Target: a glutaredoxin domain-containing protein from Chloroflexota, possibly one domain of a longer chain: MPNTEQPPADGVAIVYTHPTCGYCVLLKEDLSKDQIEYREIDVSKEPEKWSEVERLSGGDKITPVMVTATGEVEIGYKGIGCNYG

Starting binder, a nanobody, with residues counted straight along the chain rather than by an antibody scheme: QVQLVESGGGLVQAGGSLRLSCAASGRTDSLAGSGWFRQAPGKEREFVAAIESIYGNTYYADSVKGRFTISRDNAKNTVYLQMNSLKPEDTAVYYCAAASIFRSGDYRAEYYDYWGQGTQVTVSS

Everything below about structure or binding is computed; nothing here has been measured at the bench.

### Mutant 1: Ser104Ile

This replacement is in CDR3 of the binder, and the mutant ranks far better than the starting design. Ser104 meets the target through its backbone, which hydrogen-bonds with the backbones of target Gly81 and Asn83. Ile104 keeps both of those bonds and adds side-chain contact with target Tyr23 and Ile80. The likely reason is that a nonpolar side chain suits this largely nonpolar patch better than a small polar one. Ile104 carries forward, and this mutant becomes the incumbent.

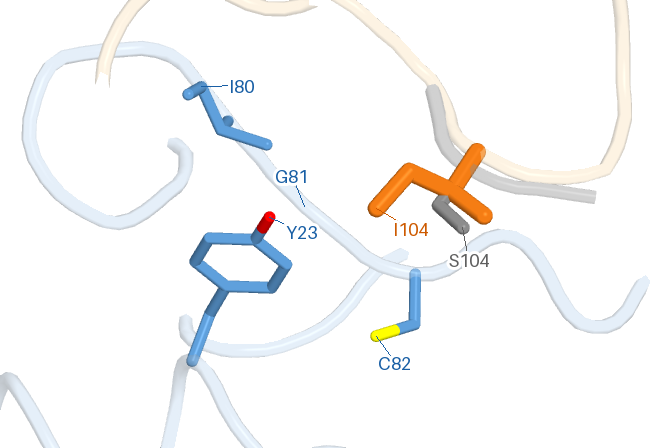
Ser104Ile in close-up, with the old side chain in gray, the new one in orange, and target residues Tyr23, Ile80, Gly81 and Cys82 in blue. Here and below, any dashes link polar atoms that lie close in one sampled model; a bond that most other predictions lack is treated as absent in the text.

### Mutant 2: Tyr55Leu + Tyr112Phe

One replacement is in CDR2 and the other late in CDR3. Together they rank better than the incumbent, a plain predicted gain. Tyr55 lies against target Leu26. Leu55 still does, and it also touches target Tyr23 and hydrogen-bonds to it through its own backbone. Residue 112 has no steady contact with the target as either Tyr or Phe. Nearby, Glu52 now rests against Tyr23 and Ile104 reaches Gly81. Losing a polar hydroxyl beside Leu26 may help, but the two replacements are never separated, so neither can claim the gain. Both carry forward in the new incumbent.

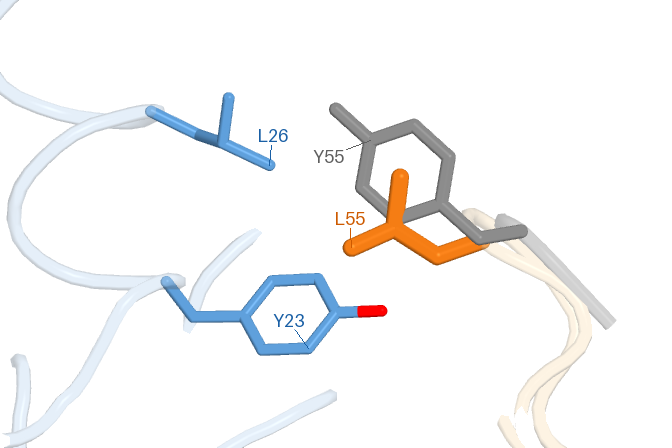
Tyr55Leu in close-up, with target residues Tyr23 and Leu26.

### Mutant 3: Ile54Tyr + Phe102Thr

With a CDR2 and a CDR3 position changed at once, this mutant ranks far worse than the incumbent. Ile54 touches target Tyr23, Lys78 and Ile80; Tyr54 shifts to Leu26, Tyr77 and Lys78. Residue 102 keeps its backbone hydrogen bonds with target Gly79 and Gly81, even as Thr. The neighbors suffer, though: Leu55 loses its backbone bond to Tyr23 and its contact with Leu26, and Ile104 comes away from Tyr23. A bulky ring at 54 may crowd its surroundings, but the pair can't be untangled. The incumbent stays.

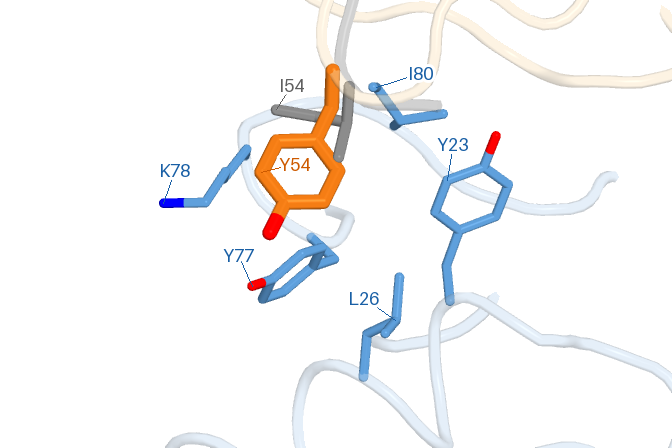
Ile54Tyr in close-up, with target residues Tyr23, Leu26, Tyr77, Lys78 and Ile80.

### Mutant 4: Tyr111Leu

This CDR3 replacement ranks level with the incumbent. Tyr111 hydrogen-bonds to target Asp60, whereas Leu111 has no steady contact with the target at all. Losing a bond at no visible cost suggests that this one contributes little to the prediction. That says nothing yet about a side chain carrying a charge opposite to Asp60's. With no gain to show, Leu111 is dropped and Tyr111 remains.

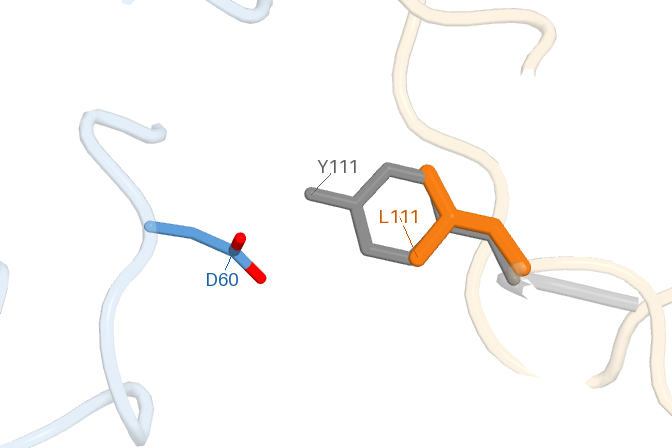
Tyr111Leu in close-up, with target residue Asp60.

### Mutant 5: Glu52Leu

Here a charged CDR2 side chain becomes a greasy one of similar size, and the mutant ranks far worse than the incumbent. Glu52 hydrogen-bonds to target Tyr23 and lies against it. Leu52 gives up both interactions and touches Ile80 instead. The damage spreads along the loop: Ile54 loses Tyr23, while Leu55 loses its backbone bond to Tyr23 and its contact with Leu26. The probable reason is that Leu cannot replace the side-chain hydrogen bond to Tyr23. Glu52 stays in the incumbent.

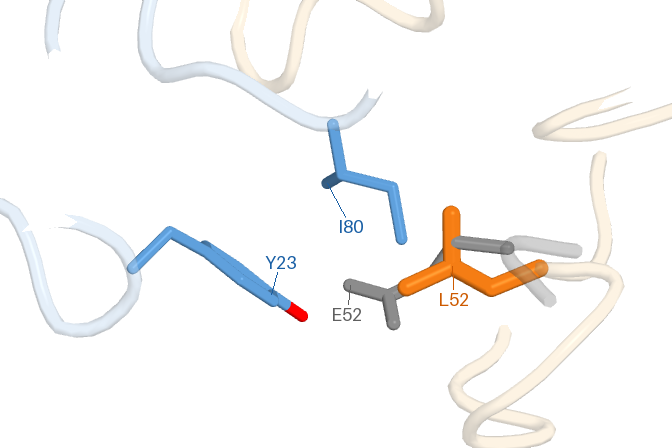
Glu52Leu in close-up, with target residues Tyr23 and Ile80.

### Mutant 6: Ala32Ser + Ser100Lys

These replacements, in CDR1 and CDR3, rank far worse together than the incumbent. Ala32 sits against target Gly79, and Ser100 only grazes that same glycine. In the mutant the whole binder is modelled in a different placement, with Ser32 touching Tyr23 and hydrogen-bonding to the backbone of Gly81, and Lys100 just brushing Ile80 and Gly81. Because the placement itself changes, a residue-by-residue comparison explains little, and the loss cannot be assigned to either replacement. Neither is kept.

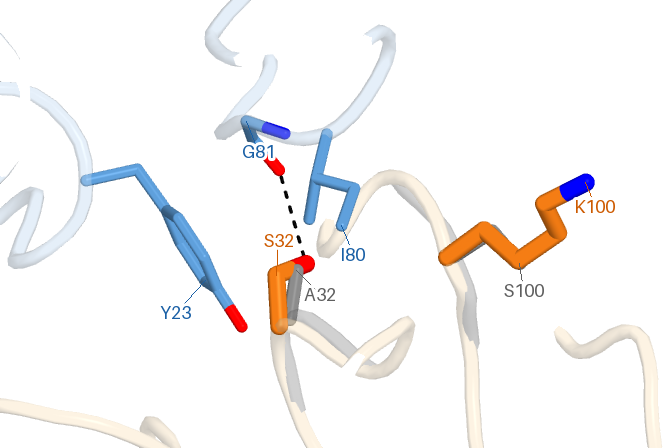
Ala32Ser + Ser100Lys in close-up, the old binder laid onto the new pose, with target residues Tyr23, Ile80 and Gly81.

### Mutant 7: Phe102Trp

One aromatic replaces another in CDR3, and the mutant ranks far worse than the incumbent. On paper the contacts look fine: the backbone hydrogen bonds with target Gly79 and Gly81 survive, and Trp102 even gains contact with Ile80. So the contacts don't account for the loss. Trp is larger than Phe, and strain from the extra bulk is one possibility, though only a guess. Phe102 remains.

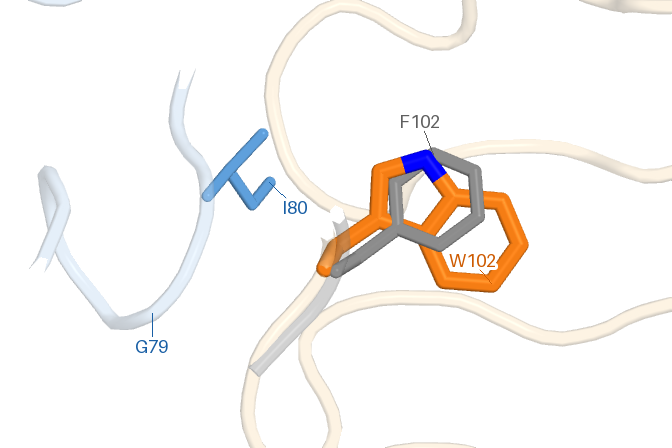
Phe102Trp in close-up, with target residues Gly79 and Ile80.

### Mutant 8: Ala32Ser + Tyr111Lys

Ser32 returns, this time paired with a replacement at 111, and the mutant ranks better than the incumbent. Ser32 keeps Ala32's contact with target Gly79 and adds side-chain hydrogen bonds to the backbones of Lys78 and Gly79. Lys111 exchanges Tyr111's hydrogen bond to Asp60 for a salt bridge with it. One possible drawback is that the binder's own Asp106 now lies near Asp60, negative beside negative. Opposite charges at 111 offer a sensible reason for the predicted gain, but Ser32 could equally be responsible. Both carry forward, making a new incumbent.

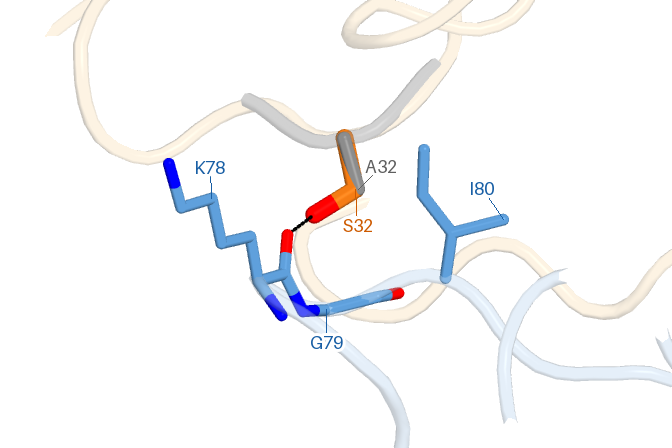
Ala32Ser in close-up, with target residues Lys78, Gly79 and Ile80.

### Mutant 9: Ser53Asn + Ser100Ile

This pair, from CDR2 and CDR3, ranks about even with the incumbent. Residue 53 makes only marginal contact with target Ile80, as Ser or as Asn. Residue 100 is just as marginal against Gly79, as Ser or as Ile. Both positions seem to sit at the rim, where a new side chain finds little to interact with. The incumbent keeps its two serines.

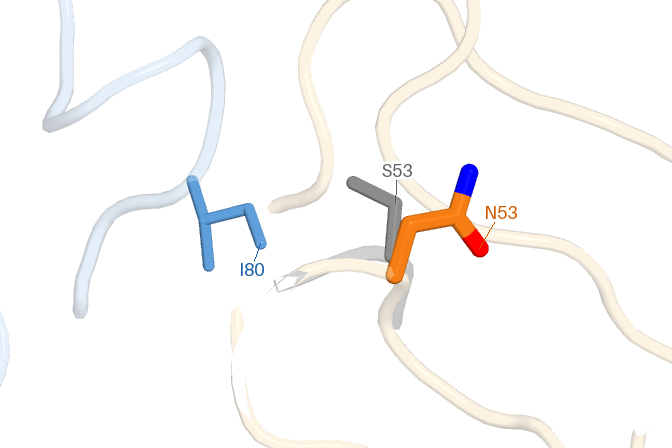
Ser53Asn in close-up, with target residue Ile80.

### Mutant 10: Ile104Thr + Gly105Glu

Two neighbors in CDR3 change, and the mutant ranks worse than the incumbent. Ile104 touches target Tyr23, Ile80, Gly81 and Cys82. Thr104 loses all of that side-chain contact, though it keeps the backbone bonds with Gly81 and Asn83 and adds a side-chain hydrogen bond to the backbone of Gly81. Residue 105 scarcely meets Asn83 either way. Ile101 gains Gly79, while Ile54 loses Tyr23 and Leu55 loses its backbone bond there. The lost nonpolar contact at 104 is the likeliest reason, but Glu105 is not cleared. Neither is kept.

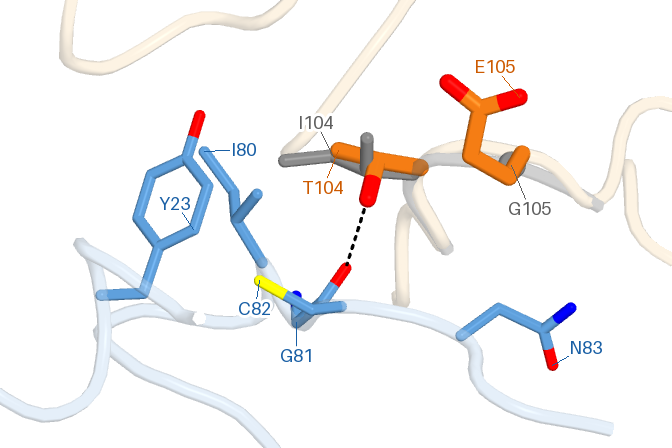
Ile104Thr + Gly105Glu in close-up, with target residues Tyr23, Ile80, Gly81, Cys82 and Asn83.

### Mutant 11: Ile54Val + Leu55Phe

Two adjacent CDR2 residues swap one nonpolar side chain for another, and the mutant ranks about the same as the incumbent. Val54 keeps target Lys78 and Ile80 but loses Tyr23. Phe55 still covers Tyr23 and Leu26, without Leu55's backbone hydrogen bond to Tyr23. Glu52's contact with Tyr23 and Ile104's with Gly81 and Cys82 also drop out. Because the nonpolar character is preserved at both positions, the prediction may simply tolerate these shifts. The incumbent keeps Ile54 and Leu55.

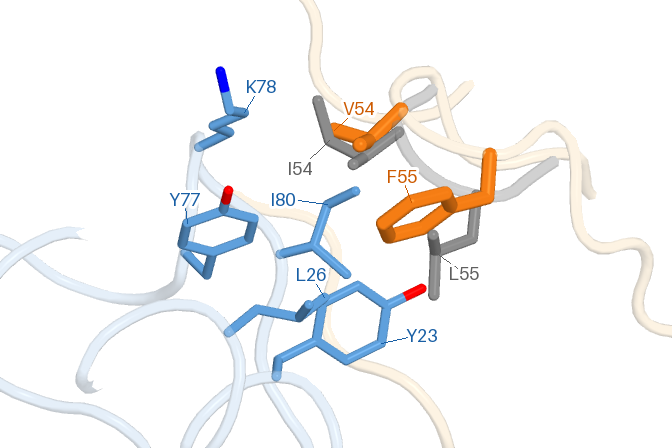
Ile54Val + Leu55Phe in close-up, with target residues Tyr23, Leu26, Tyr77, Lys78 and Ile80.

### Mutant 12: Ile54Leu

The CDR2 residue changes only in the shape of its side chain, and the ranking does not move. Ile54 touches target Tyr23, Lys78 and Ile80; Leu54 keeps the first two and exchanges Ile80 for Tyr77. Asn57 picks up a hydrogen bond to Tyr23, while Leu55 loses its backbone bond to Tyr23 and its contact with Leu26, and Ile104 loses Cys82. The two side chains are equally greasy and similar in size, which fits the even result. Ile54 stays.

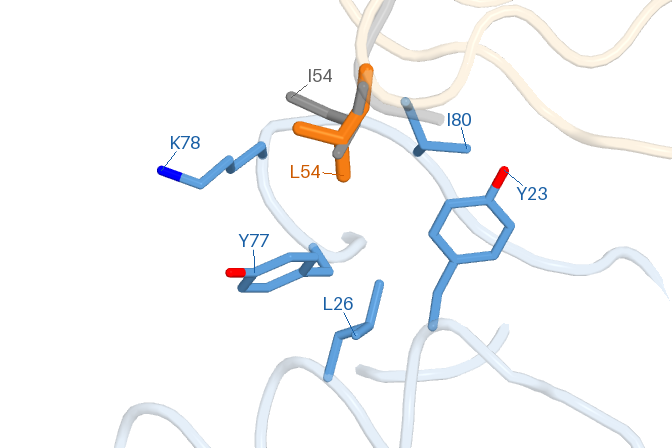
Ile54Leu in close-up, with target residues Tyr23, Leu26, Tyr77, Lys78 and Ile80.

### Mutant 13: Ser100Asn

Tested alone in CDR3, this replacement ranks level with the incumbent. Ser100 makes only slight contact with target Gly79, and Asn100 does no more. One small polar residue takes over from another where little is at stake, so an unchanged ranking is unsurprising. Ser100 is retained.

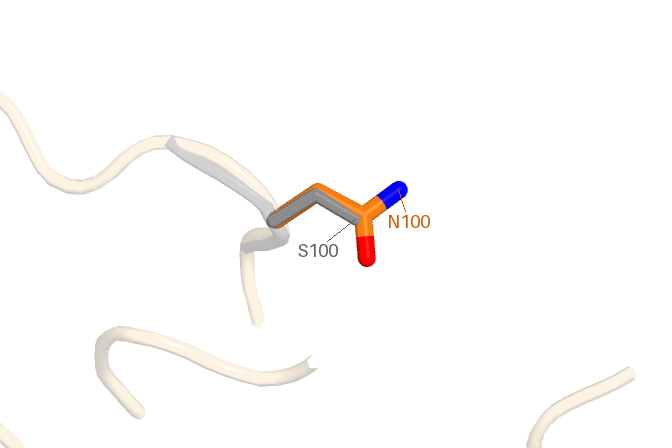
Ser100Asn in close-up, where no target residue is close enough to be drawn.

### Mutant 14: Glu52Gly

The CDR2 glutamate loses its entire side chain, and the mutant ranks far worse than the incumbent. Glu52 hydrogen-bonds to target Tyr23 and lies against both Tyr23 and Ile80. For Gly52 the model does not settle on a trustworthy placement, so there are no new contacts to interpret. Glycine has no side chain to offer Tyr23, which is the simplest explanation. Glu52 stays.

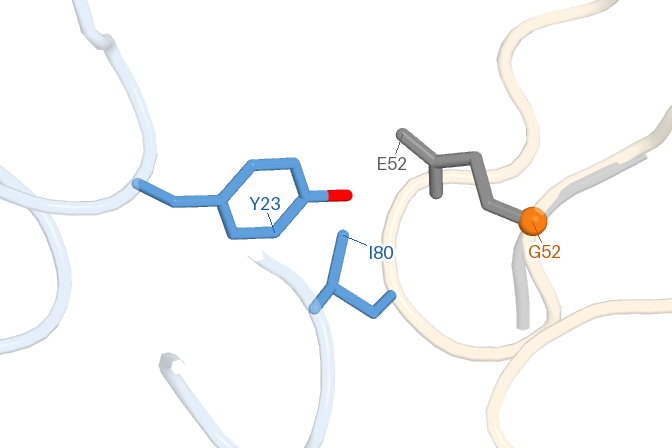
Glu52Gly in close-up, the mutant laid onto the earlier design's pose, with target residues Tyr23 and Ile80.

### Mutant 15: Glu52Ala + Asp106His

A CDR2 and a CDR3 replacement combine here, and the mutant ranks far worse than the incumbent. Ala52 loses the hydrogen bond to target Tyr23 and has only faint contact with Tyr23 and Ile80. His106 looks better placed: it keeps Asn83, gains a hydrogen bond to it, and removes the negative charge near Asp60. Meanwhile Ile54 and Leu55 both lose their hold on Tyr23. The missing bond at 52 is the probable reason, though His106 may contribute. Neither is carried forward.

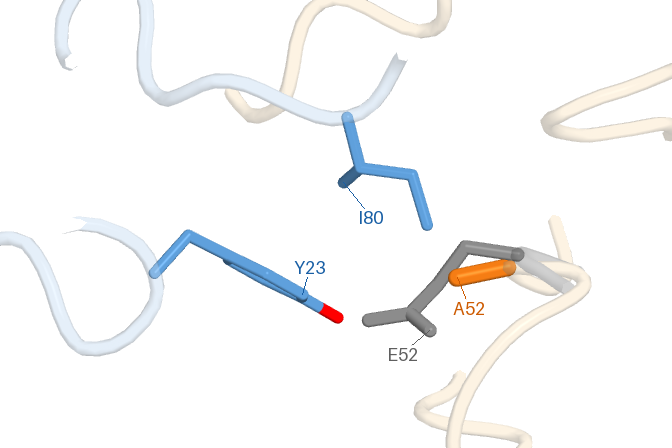
Glu52Ala in close-up, with target residues Tyr23 and Ile80.

### Mutant 16: Ile104Val + Asp106Pro

Two CDR3 positions change, and the mutant ranks worse than the incumbent. Val104 keeps its backbone bonds with target Gly81 and Asn83 and its contact with Tyr23, but loses Ile80, Gly81 and Cys82. Pro106 still touches Asn83, now with a backbone hydrogen bond, and takes a negative charge away from Asp60. Asn57 and Tyr59 gain hydrogen bonds to Tyr23, and Arg103 gains contact with Asn83, while Ile54 and Leu55 lose Tyr23. Val's smaller side chain may fill the patch less well, but Pro106 could also be to blame. The incumbent stands.

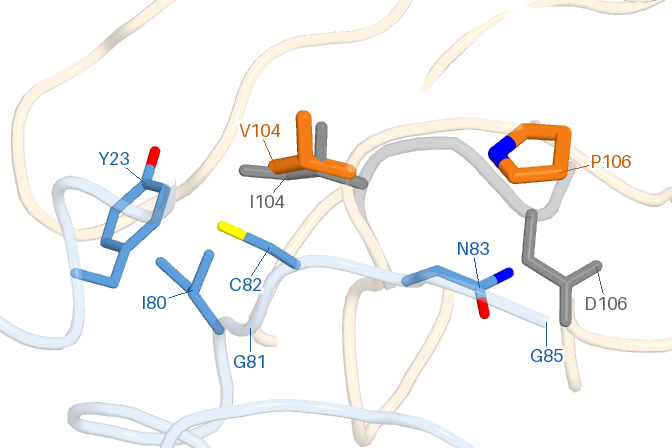
Ile104Val + Asp106Pro in close-up, with target residues Tyr23, Ile80, Gly81, Cys82, Asn83 and Gly85.

### The overall best

The best design is the mutant 8 sequence, which combines Ala32Ser, Tyr55Leu, Ser104Ile, Tyr111Lys and Tyr112Phe. It ranks far better than the starting design: QVQLVESGGGLVQAGGSLRLSCAASGRTDSLSGSGWFRQAPGKEREFVAAIESILGNTYYADSVKGRFTISRDNAKNTVYLQMNSLKPEDTAVYYCAAASIFRIGDYRAEKFDYWGQGTQVTVSS

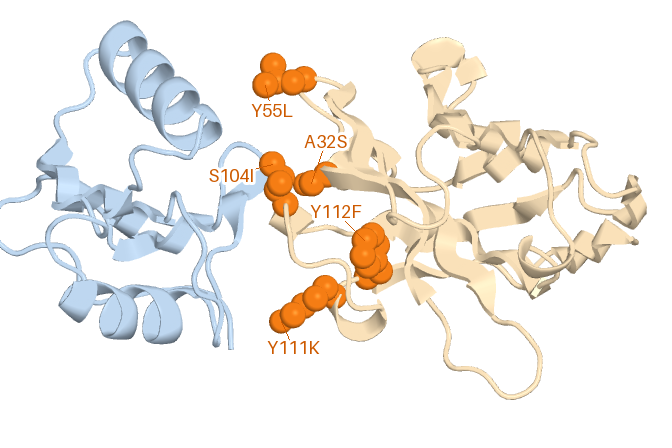
The whole final complex, with the target in pale blue, the binder in pale orange, and the side chains that differ from the start as orange spheres.

### What this target wants from a binder

The predictions favor a CDR3 that pairs backbone to backbone with target Gly79, Gly81 and Asn83, while nonpolar side chains cover Tyr23 and Ile80. At 104 they favor Ile: it clearly beats Ser on its own, while Thr and Val appear only in losing pairs. Position 52 calls for Glu, which hydrogen-bonds to Tyr23; Leu and Gly each fail badly alone, and Ala fails in a pair.

Phe is the safest choice at 102, since Trp alone is far worse and Thr belongs to a losing pair. Position 54 accepts Ile or Leu, and probably Val, while Tyr there is suspect but unproven. Position 55 seems content with Leu or Phe.

Around Asp60, positive charge looks sensible. Arg103 forms a salt bridge in the final model but is never varied, and Lys111 arrives together with Ser32, so its own share is unknown. Asp106 sits uncomfortably near Asp60, yet both attempts to replace it come in losing pairs, which leaves the question open. Positions 53 and 100 offer little to gain, and Lys100 appears only in a mutant whose placement shifts. Above all, the predictions advise against giving up Glu52's bond to Tyr23 or the nonpolar cover at 104.